# Fitting a minibinder to a Synechococcus MliC protein

The surface this binder covers is a stretch of strands, rich in nonpolar and aromatic side chains and bordered by loops that carry aspartates. It belongs to an MliC family protein from an unclassified Synechococcus. Every structure and binding effect here is computed, not measured.

Target sequence: MAASLKGRIPLTEAAPLRVELREQAHYRCRGGGEVRASYYSLNDDSLAFVRLILPGGSRQTLPNIVSGSGARYSDDASMVWWVKGDGAFAQTRGSDGSWETSLEDCRLKRP

Starting binder, 64 residues: VNTGHGISALTLMKLLLLKIKMSPLKVSRKEIRAIKEIRAALTPADRREVGRPRRNVMRRIRNQ

The predicted pose of the binder on its target:
Amino acid sequence: MAASLKGRIPLTEAAPLRVELREQAHYRCRGGGEVRASYYSLNDDSLAFVRLILPGGSRQTLPNIVSGSGARYSDDASMVWWVKGDGAFAQTRGSDGSWETSLEDCRLKRP
Amino acid sequence: VNTGHGISALTLMKLLLLKIKMSPLKVSRKEIRAIKEIRAALTPADRREVGRPRRNVMRRIRNQ
């Protein structure tokens, strides 16, 4: 009886948070720009986020936030990366403070 | 917390606090645990950099 309980108790106390790489994707967007995305989460799913390498080589890291459809990643200040199925698009803040599409019709590349 | 992948505890804290800030929902128990565990992994300088979470987040942390 006691032996059957050992594995259950230590597992809960010995499972610290860790970052897990869940998926990597390579997209080609309208106009030929390419995005490389790495999707991560904490092992308890309390946080998901993406690391992007954008056309021109700049990098962004954005948390997953609630959305009604697909997966939305945003800092609400500079950028949105929105993924649905094998498609995606990006928005950035314009000079007037409005969201402007900066990468559209991004599609997963096949090997 | 075991980070890896070139992602620091400071980066994780900033992302988590930003996710919570942008969510209209109450802070979940998992998020509260994550805040505590990631904050414990920060240097004192990094703790000062991230500052205090919003008032509703702080209330939930204190009541845990």

Each candidate makes one or more swaps in the binder and is compared with the best design so far, initially the starting one.

## 1. Position 22

Met22, in the first helix, packs against the target's Ile65, Ser74, Asp75 and Asp76. With lysine in its place, is predicted binding tighter or looser?

Result: Much looser. Lys22 finds no lasting contact, and the binder shifts. Losing methionine's nonpolar packing is the likely cost here.

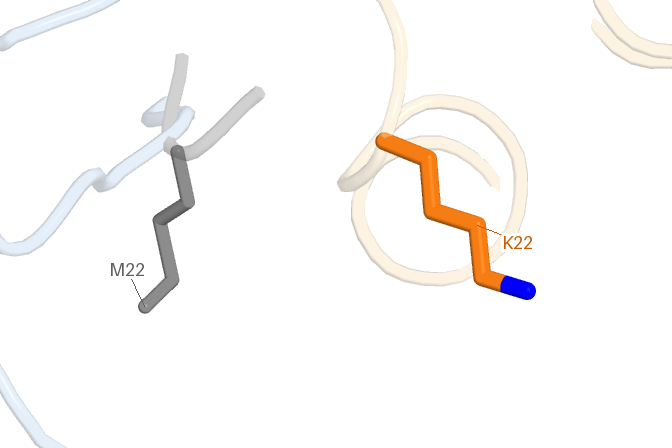
Lysine in place of Met22, with the old binder overlaid on the new pose and no target residue near enough to draw (old side chains are gray, new ones orange and target residues blue throughout). In every panel, a dashed line is a polar contact in that particular model; some don't hold up in repeat predictions, and the text doesn't count them.

## 2. Position 37

Glu37, in the second helix, rests on the target's Leu17. Is proline in its place a predicted gain?

Result: No, a large loss. Pro37 still touches Leu17, but the binder's Lys19 and Arg33 lose hydrogen bonds to the target backbone. Proline probably distorts the helix.

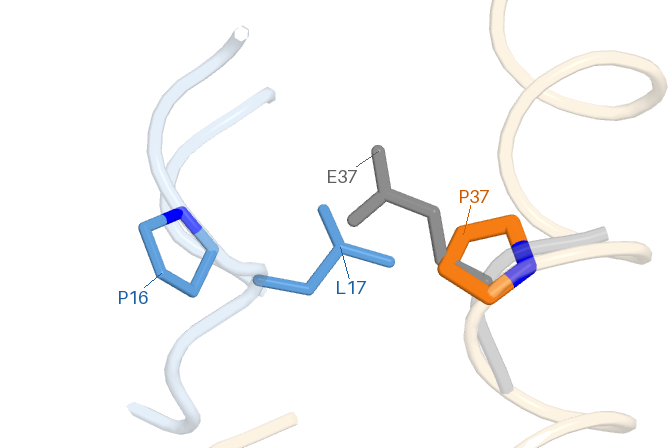
Proline in place of Glu37, beside target Pro16 and Leu17.

## 3. Position 33

Arg33 hydrogen-bonds to the backbone of the target's Ala15. With lysine in its place, is modelled binding preserved, improved or reduced?

Result: Sharply reduced, with no reliable pose. The charge is unchanged, so arginine's reach and broad hydrogen-bonding tip probably matter.

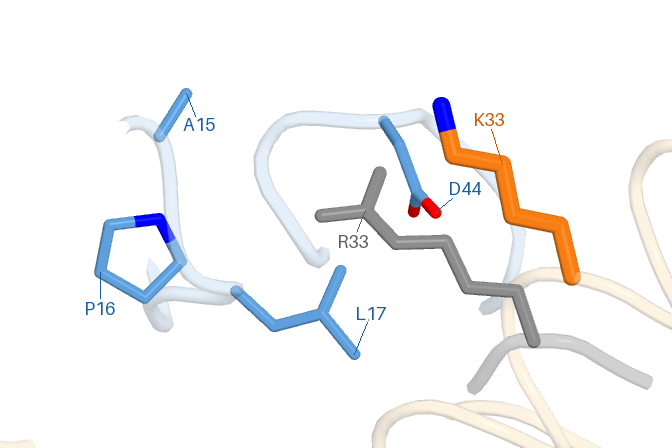
Lysine in place of Arg33, overlaid on the earlier pose, with target Ala15, Pro16, Leu17 and Asp44.

## 4. Position 3

Thr3, in the opening loop, grazes the target's Val19. Is asparagine in its place a good or bad idea?

Result: Neither; predicted binding holds steady. Asn3 packs on Val19 and the binder's His5 gains a hydrogen bond to that residue's backbone, but the swap is not kept.

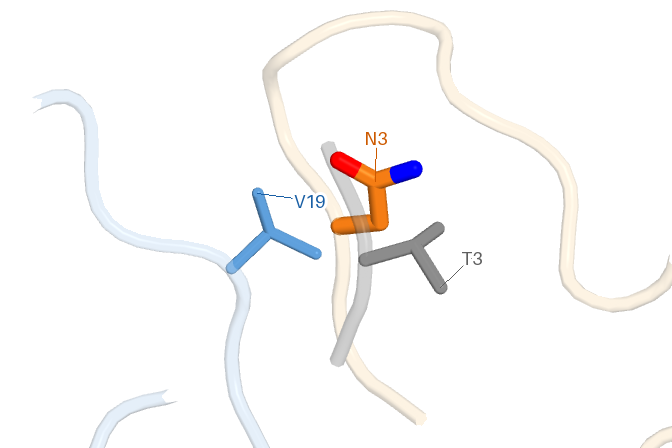
Asparagine in place of Thr3, beside target Val19.

## 5. Positions 7, 22, 31 and 34

This candidate has glutamine in place of Ile7, glutamate in place of Met22, serine in place of Glu31 and asparagine in place of Ala34. Ile7 lies on the target's Tyr40, Phe49 and Arg51, Met22 by its Ile65 and Asp76, and the other two skim its Ser46. Better binder, worse or equivalent?

Result: Predicted to be far worse, and the pose moves. Asn34 hydrogen-bonds to target Asp44 and Ser46, but Gln7 loses Tyr40 and Glu22 brings negative charge near Asp76. Either could hurt, though neither is isolated.

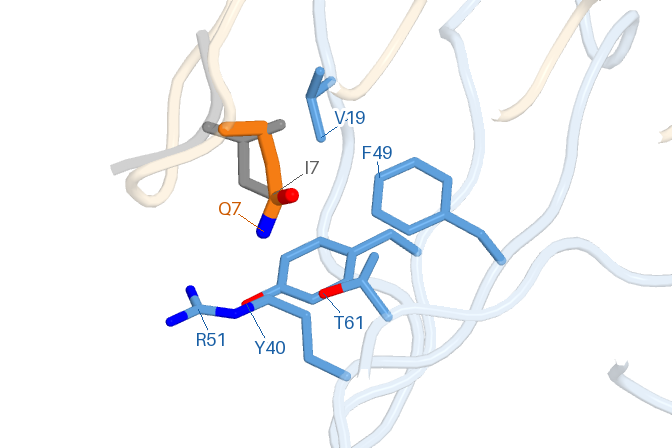
Glutamine in place of Ile7, with target Tyr40, Phe49 and Arg51.

## 6. Position 5

His5 packs on the target's Val19 and Tyr40, while its backbone hydrogen-bonds to the target's Arg51. Does tyrosine in its place tighten or loosen binding?

Result: Neither, by prediction, so histidine stays. Tyr5 keeps those contacts and also reaches target Glu20 and Leu21, suggesting that either ring serves.

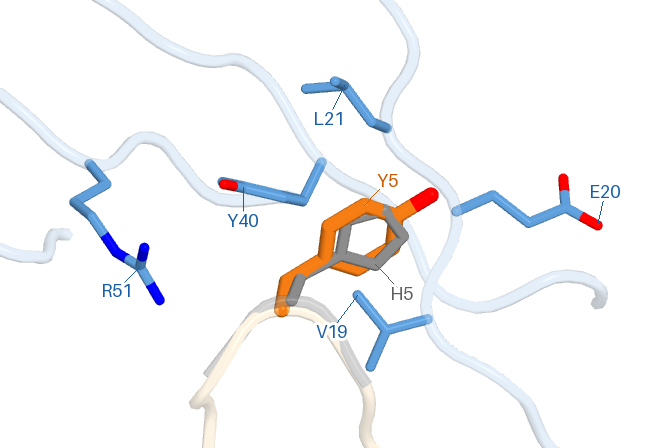
Tyrosine in place of His5, with target Val19, Glu20, Leu21, Tyr40 and Arg51.

## 7. Positions 12, 15, 16 and 30

Valine goes in place of Leu12, phenylalanine in place of Leu15, arginine in place of Leu16 and leucine in place of Lys30. The original leucines cover a patch including the target's Leu42, Leu47 and Phe49, and Lys30 bonds to its Asp44 backbone. Is this a gain?

Result: No, predicted binding falls steeply, and no dependable pose emerges. Disrupted nonpolar packing is plausible, but no single swap can be blamed.

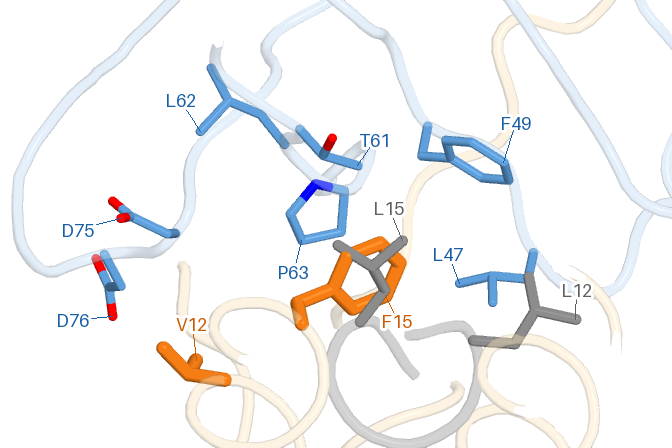
Phenylalanine in place of Leu15 and valine in place of Leu12, with target Leu47, Phe49 and Pro63.

## 8. Position 34

Ala34, in the second helix, only brushes the target's Leu17, Leu42 and Ser46. With arginine in its place, is binding preserved, improved or reduced?

Result: Improved in the prediction, making this the best design so far. Arg34 packs on target Leu17 and Leu42, hydrogen-bonds to Asn43 and forms a salt bridge with Asp44. That probably outweighs the contacts lost by the binder's Val1 and Asn2.

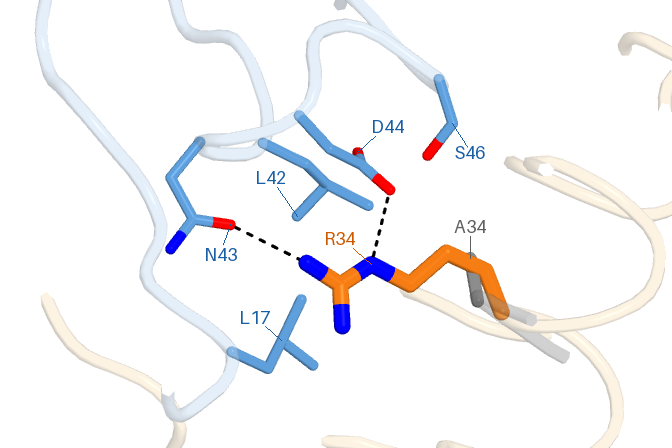
Arginine in place of Ala34, with target Leu17, Leu42, Asn43 and Asp44.

## 9. Position 26

Lys26, in the loop after the first helix, has no regular target partner. Is proline in its place a good or bad idea?

Result: Bad; expected binding drops heavily. Pro26 has no partner either, so contacts don't explain this. Proline may restrict the loop's shape.

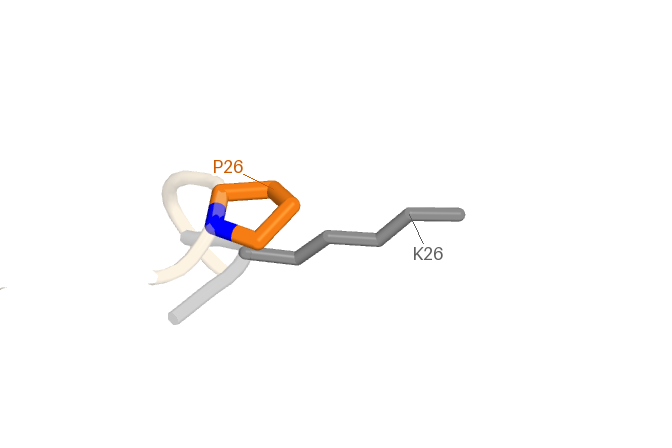
Proline in place of Lys26, with no target residue near enough to draw.

## 10. Position 25

Leu25, in the same loop, also lacks a steady contact. With phenylalanine in its place, is the binder better, worse or equivalent?

Result: Worse, as modelled. Phe25 gains packing on the target's Val66, which leaves the decline unexplained.

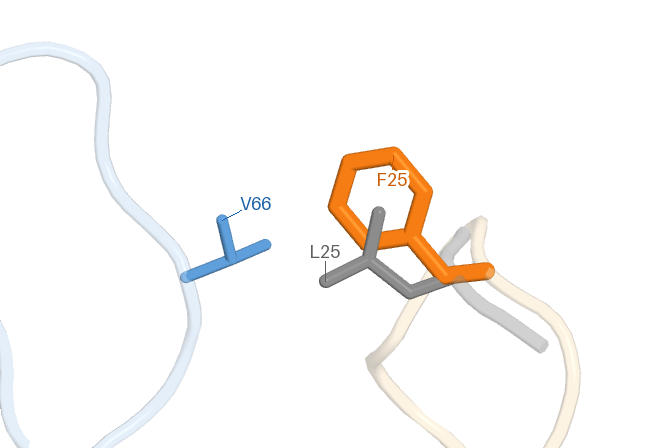
Phenylalanine in place of Leu25, beside target Val66.

## 11. Positions 15, 16, 23 and 30

Here tyrosine goes in place of Leu15, alanine in place of Leu16, aspartate in place of Ser23 and asparagine in place of Lys30. Both leucines touch the target's Leu47, Ser23 grazes its Val66, and Lys30 bonds to its Asp44. Tighter or looser?

Result: Predicted to be much looser, without a trustworthy pose. The altered leucines are suspects, though the four effects can't be separated.

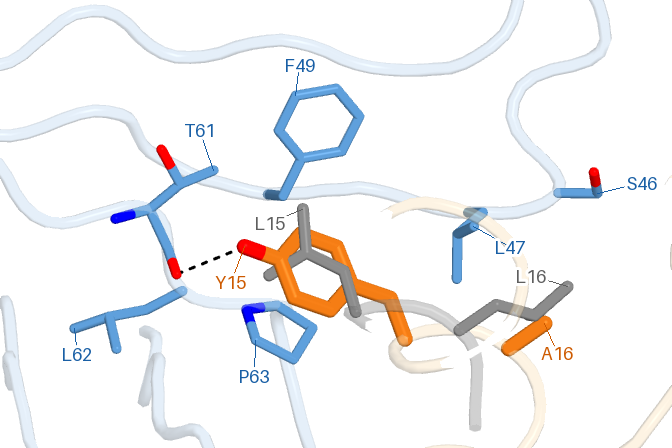
Tyrosine in place of Leu15 and alanine in place of Leu16, with target Leu47, Phe49 and Pro63.

## 12. Positions 6, 12, 23 and 33

The swaps are lysine in place of Gly6, phenylalanine in place of Leu12, threonine in place of Ser23 and serine in place of Arg33. Gly6 and Ser23 skim the target, Leu12 sits on its Val19, Leu42 and Phe49, and Arg33 now pairs with its Asp44. Does binding gain?

Result: No, the predicted loss is large and the pose uncertain. Removing Arg33 may contribute, since even lysine substituted poorly.

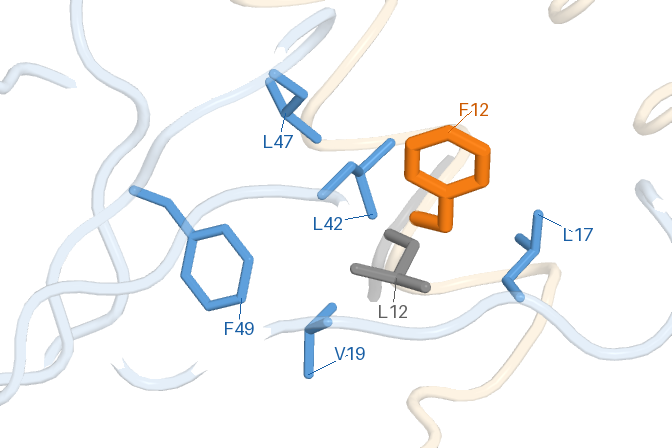
Phenylalanine in place of Leu12, with target Val19, Leu42 and Phe49.

## 13. Position 22

Met22 still lies against the target's Ile65 and Ser74 through Asp76. With glutamine in its place, is binding preserved, improved or reduced?

Result: Reduced, by prediction. Gln22 keeps Ile65 and Asp76 and hydrogen-bonds to the Ser74 backbone, but loses Asp75. The binder's Arg34 also releases target Asn43, and these losses may outweigh the new bond.

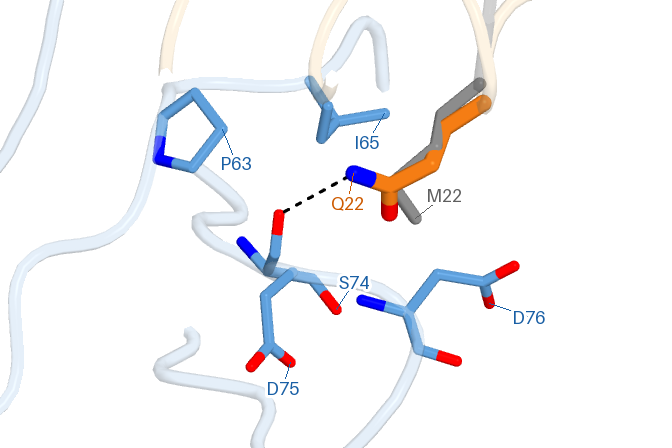
Glutamine in place of Met22, with target Ile65, Ser74, Asp75 and Asp76.

## 14. Positions 12, 18, 21 and 23

Tryptophan goes in place of Leu12, and tyrosines in place of Leu18, Lys21 and Ser23. Leu12 covers the target's Val19, Leu42 and Phe49, Leu18 its Pro63 and Asp75, while the others hardly touch it. Good idea or bad?

Result: Bad; predicted binding plunges, with no convincing pose. So many bulky rings may crowd the interface.

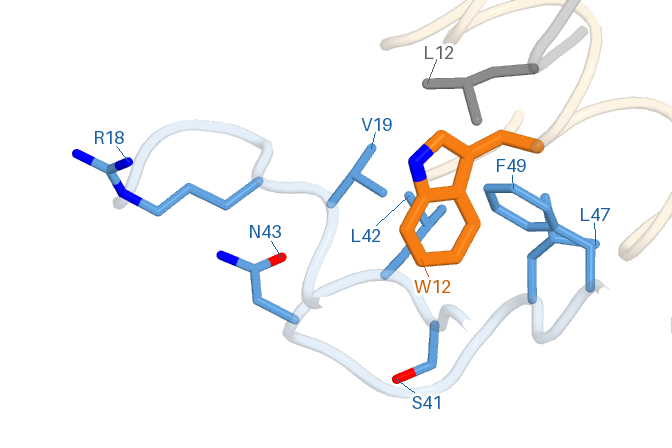
Tryptophan in place of Leu12, overlaid on the earlier pose, with target Val19, Leu42 and Phe49.

## 15. Position 21

Lys21, in the first helix, just reaches the target's Asp76. Is phenylalanine in its place better, worse or equivalent?

Result: Computed to be worse. The binder docks differently, with Phe21 on target Leu17 and Leu42. An exposed ring may favor this competing arrangement.

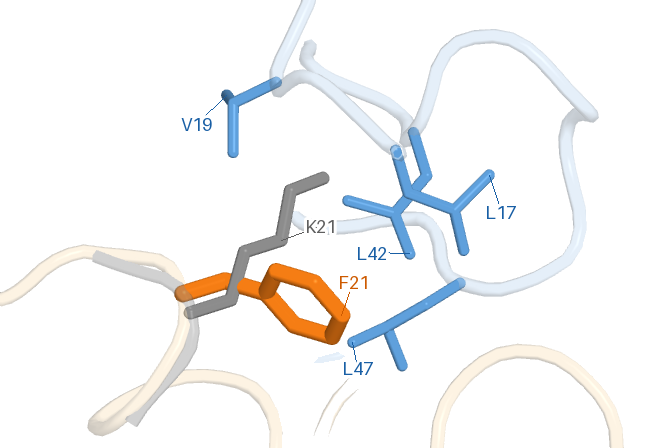
Phenylalanine in place of Lys21, with the old binder overlaid on the new pose, near target Leu17 and Leu42.

## 16. Positions 22, 25, 34 and 54

This candidate puts glutamine in place of Met22, phenylalanine in place of Leu25, alanine in place of Arg34 and tyrosine in place of Arg54. Met22 packs around the target's Ile65, Arg34 bridges to its Asp44, and the other two have no steady partner. Tighter or looser?

Result: Predicted to be tighter, so this becomes the best design so far. Gln22 bonds to the target's Ser74 backbone, Phe25 meets its Val66, and the binder's Val1 and Asn2 regain their contacts. Tyr54, in the third helix, stays off the target.

Gln22 and Phe25 each did worse alone, and Arg34 had helped. The effects seem to depend on context, and no single swap earns the credit.

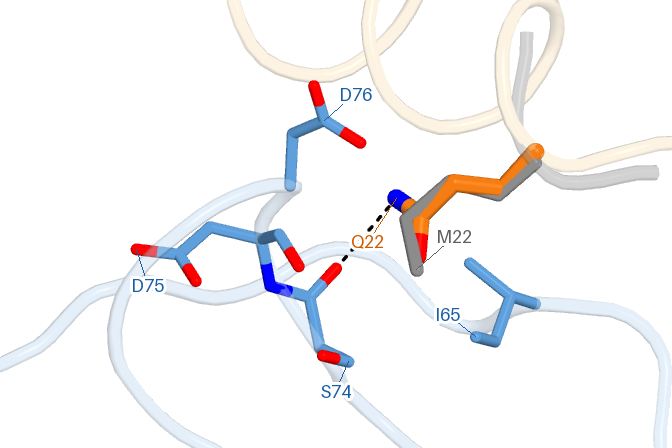
Glutamine in place of Met22, with target Ile65, Ser74, Asp75 and Asp76.

## 17. Positions 18, 21, 22 and 37

Histidine goes in place of Leu18, glycine in place of Lys21, lysine in place of Gln22 and methionine in place of Glu37. Leu18 touches the target's Asp75, Gln22 its Ile65, Ser74 and Asp76, and Glu37 its Leu17, while Lys21 is free. Is this a gain?

Result: No, predicted binding is about level, and the swaps are not kept. His18 hydrogen-bonds to target Asp75 and Asp76, Met37 adds target Pro16, and Lys22, so costly alone, now forms a salt bridge with Asp76. Lost packing by the binder's Phe25 and Arg33 may offset this.

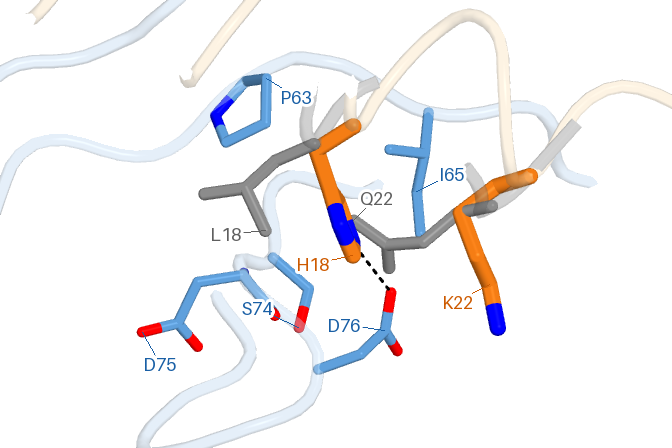
Lysine in place of Gln22 and histidine in place of Leu18, with target Pro63, Ile65, Asp75 and Asp76.

## What this target wants

The best design overall is candidate 16, which differs from the start by Gln22, Phe25 and Tyr54. It is predicted to bind far better than the start, with a confidently modelled interface.

Final binder: VNTGHGISALTLMKLLLLKIKQSPFKVSRKEIRAIKEIRAALTPADRREVGRPYRNVMRRIRNQ

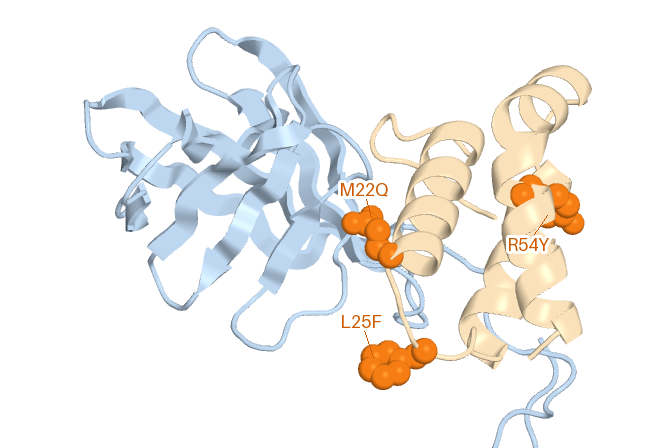
The final complex, with the target pale blue, the binder pale orange and side chains that differ from the start as orange spheres.

The predictions favor a nonpolar center, with the binder's Ile7, Leu12, Leu15 and Leu16 over the target's Val19, Tyr40, Leu42, Leu47, Phe49 and Pro63. Every candidate altering these fared far worse, although always with several swaps at once.

Around that center, the favored design holds the target backbone through Asn2, Lys19 and especially Arg33, with position 5 accepting histidine or tyrosine. Position 22 appears to need a long side chain that packs on the target's Ile65: methionine, or glutamine or lysine with suitable accompanying swaps. Arginine at 34 can exploit the target's Asp44 but is dispensable.

The predictions argue against proline at 26 or 37, a shorter side chain at 33, phenylalanine at 21 and, less certainly, negative charge beside the target's Asp76. Added contacts alone do not ensure better predicted binding, so each swap is best judged within the whole design.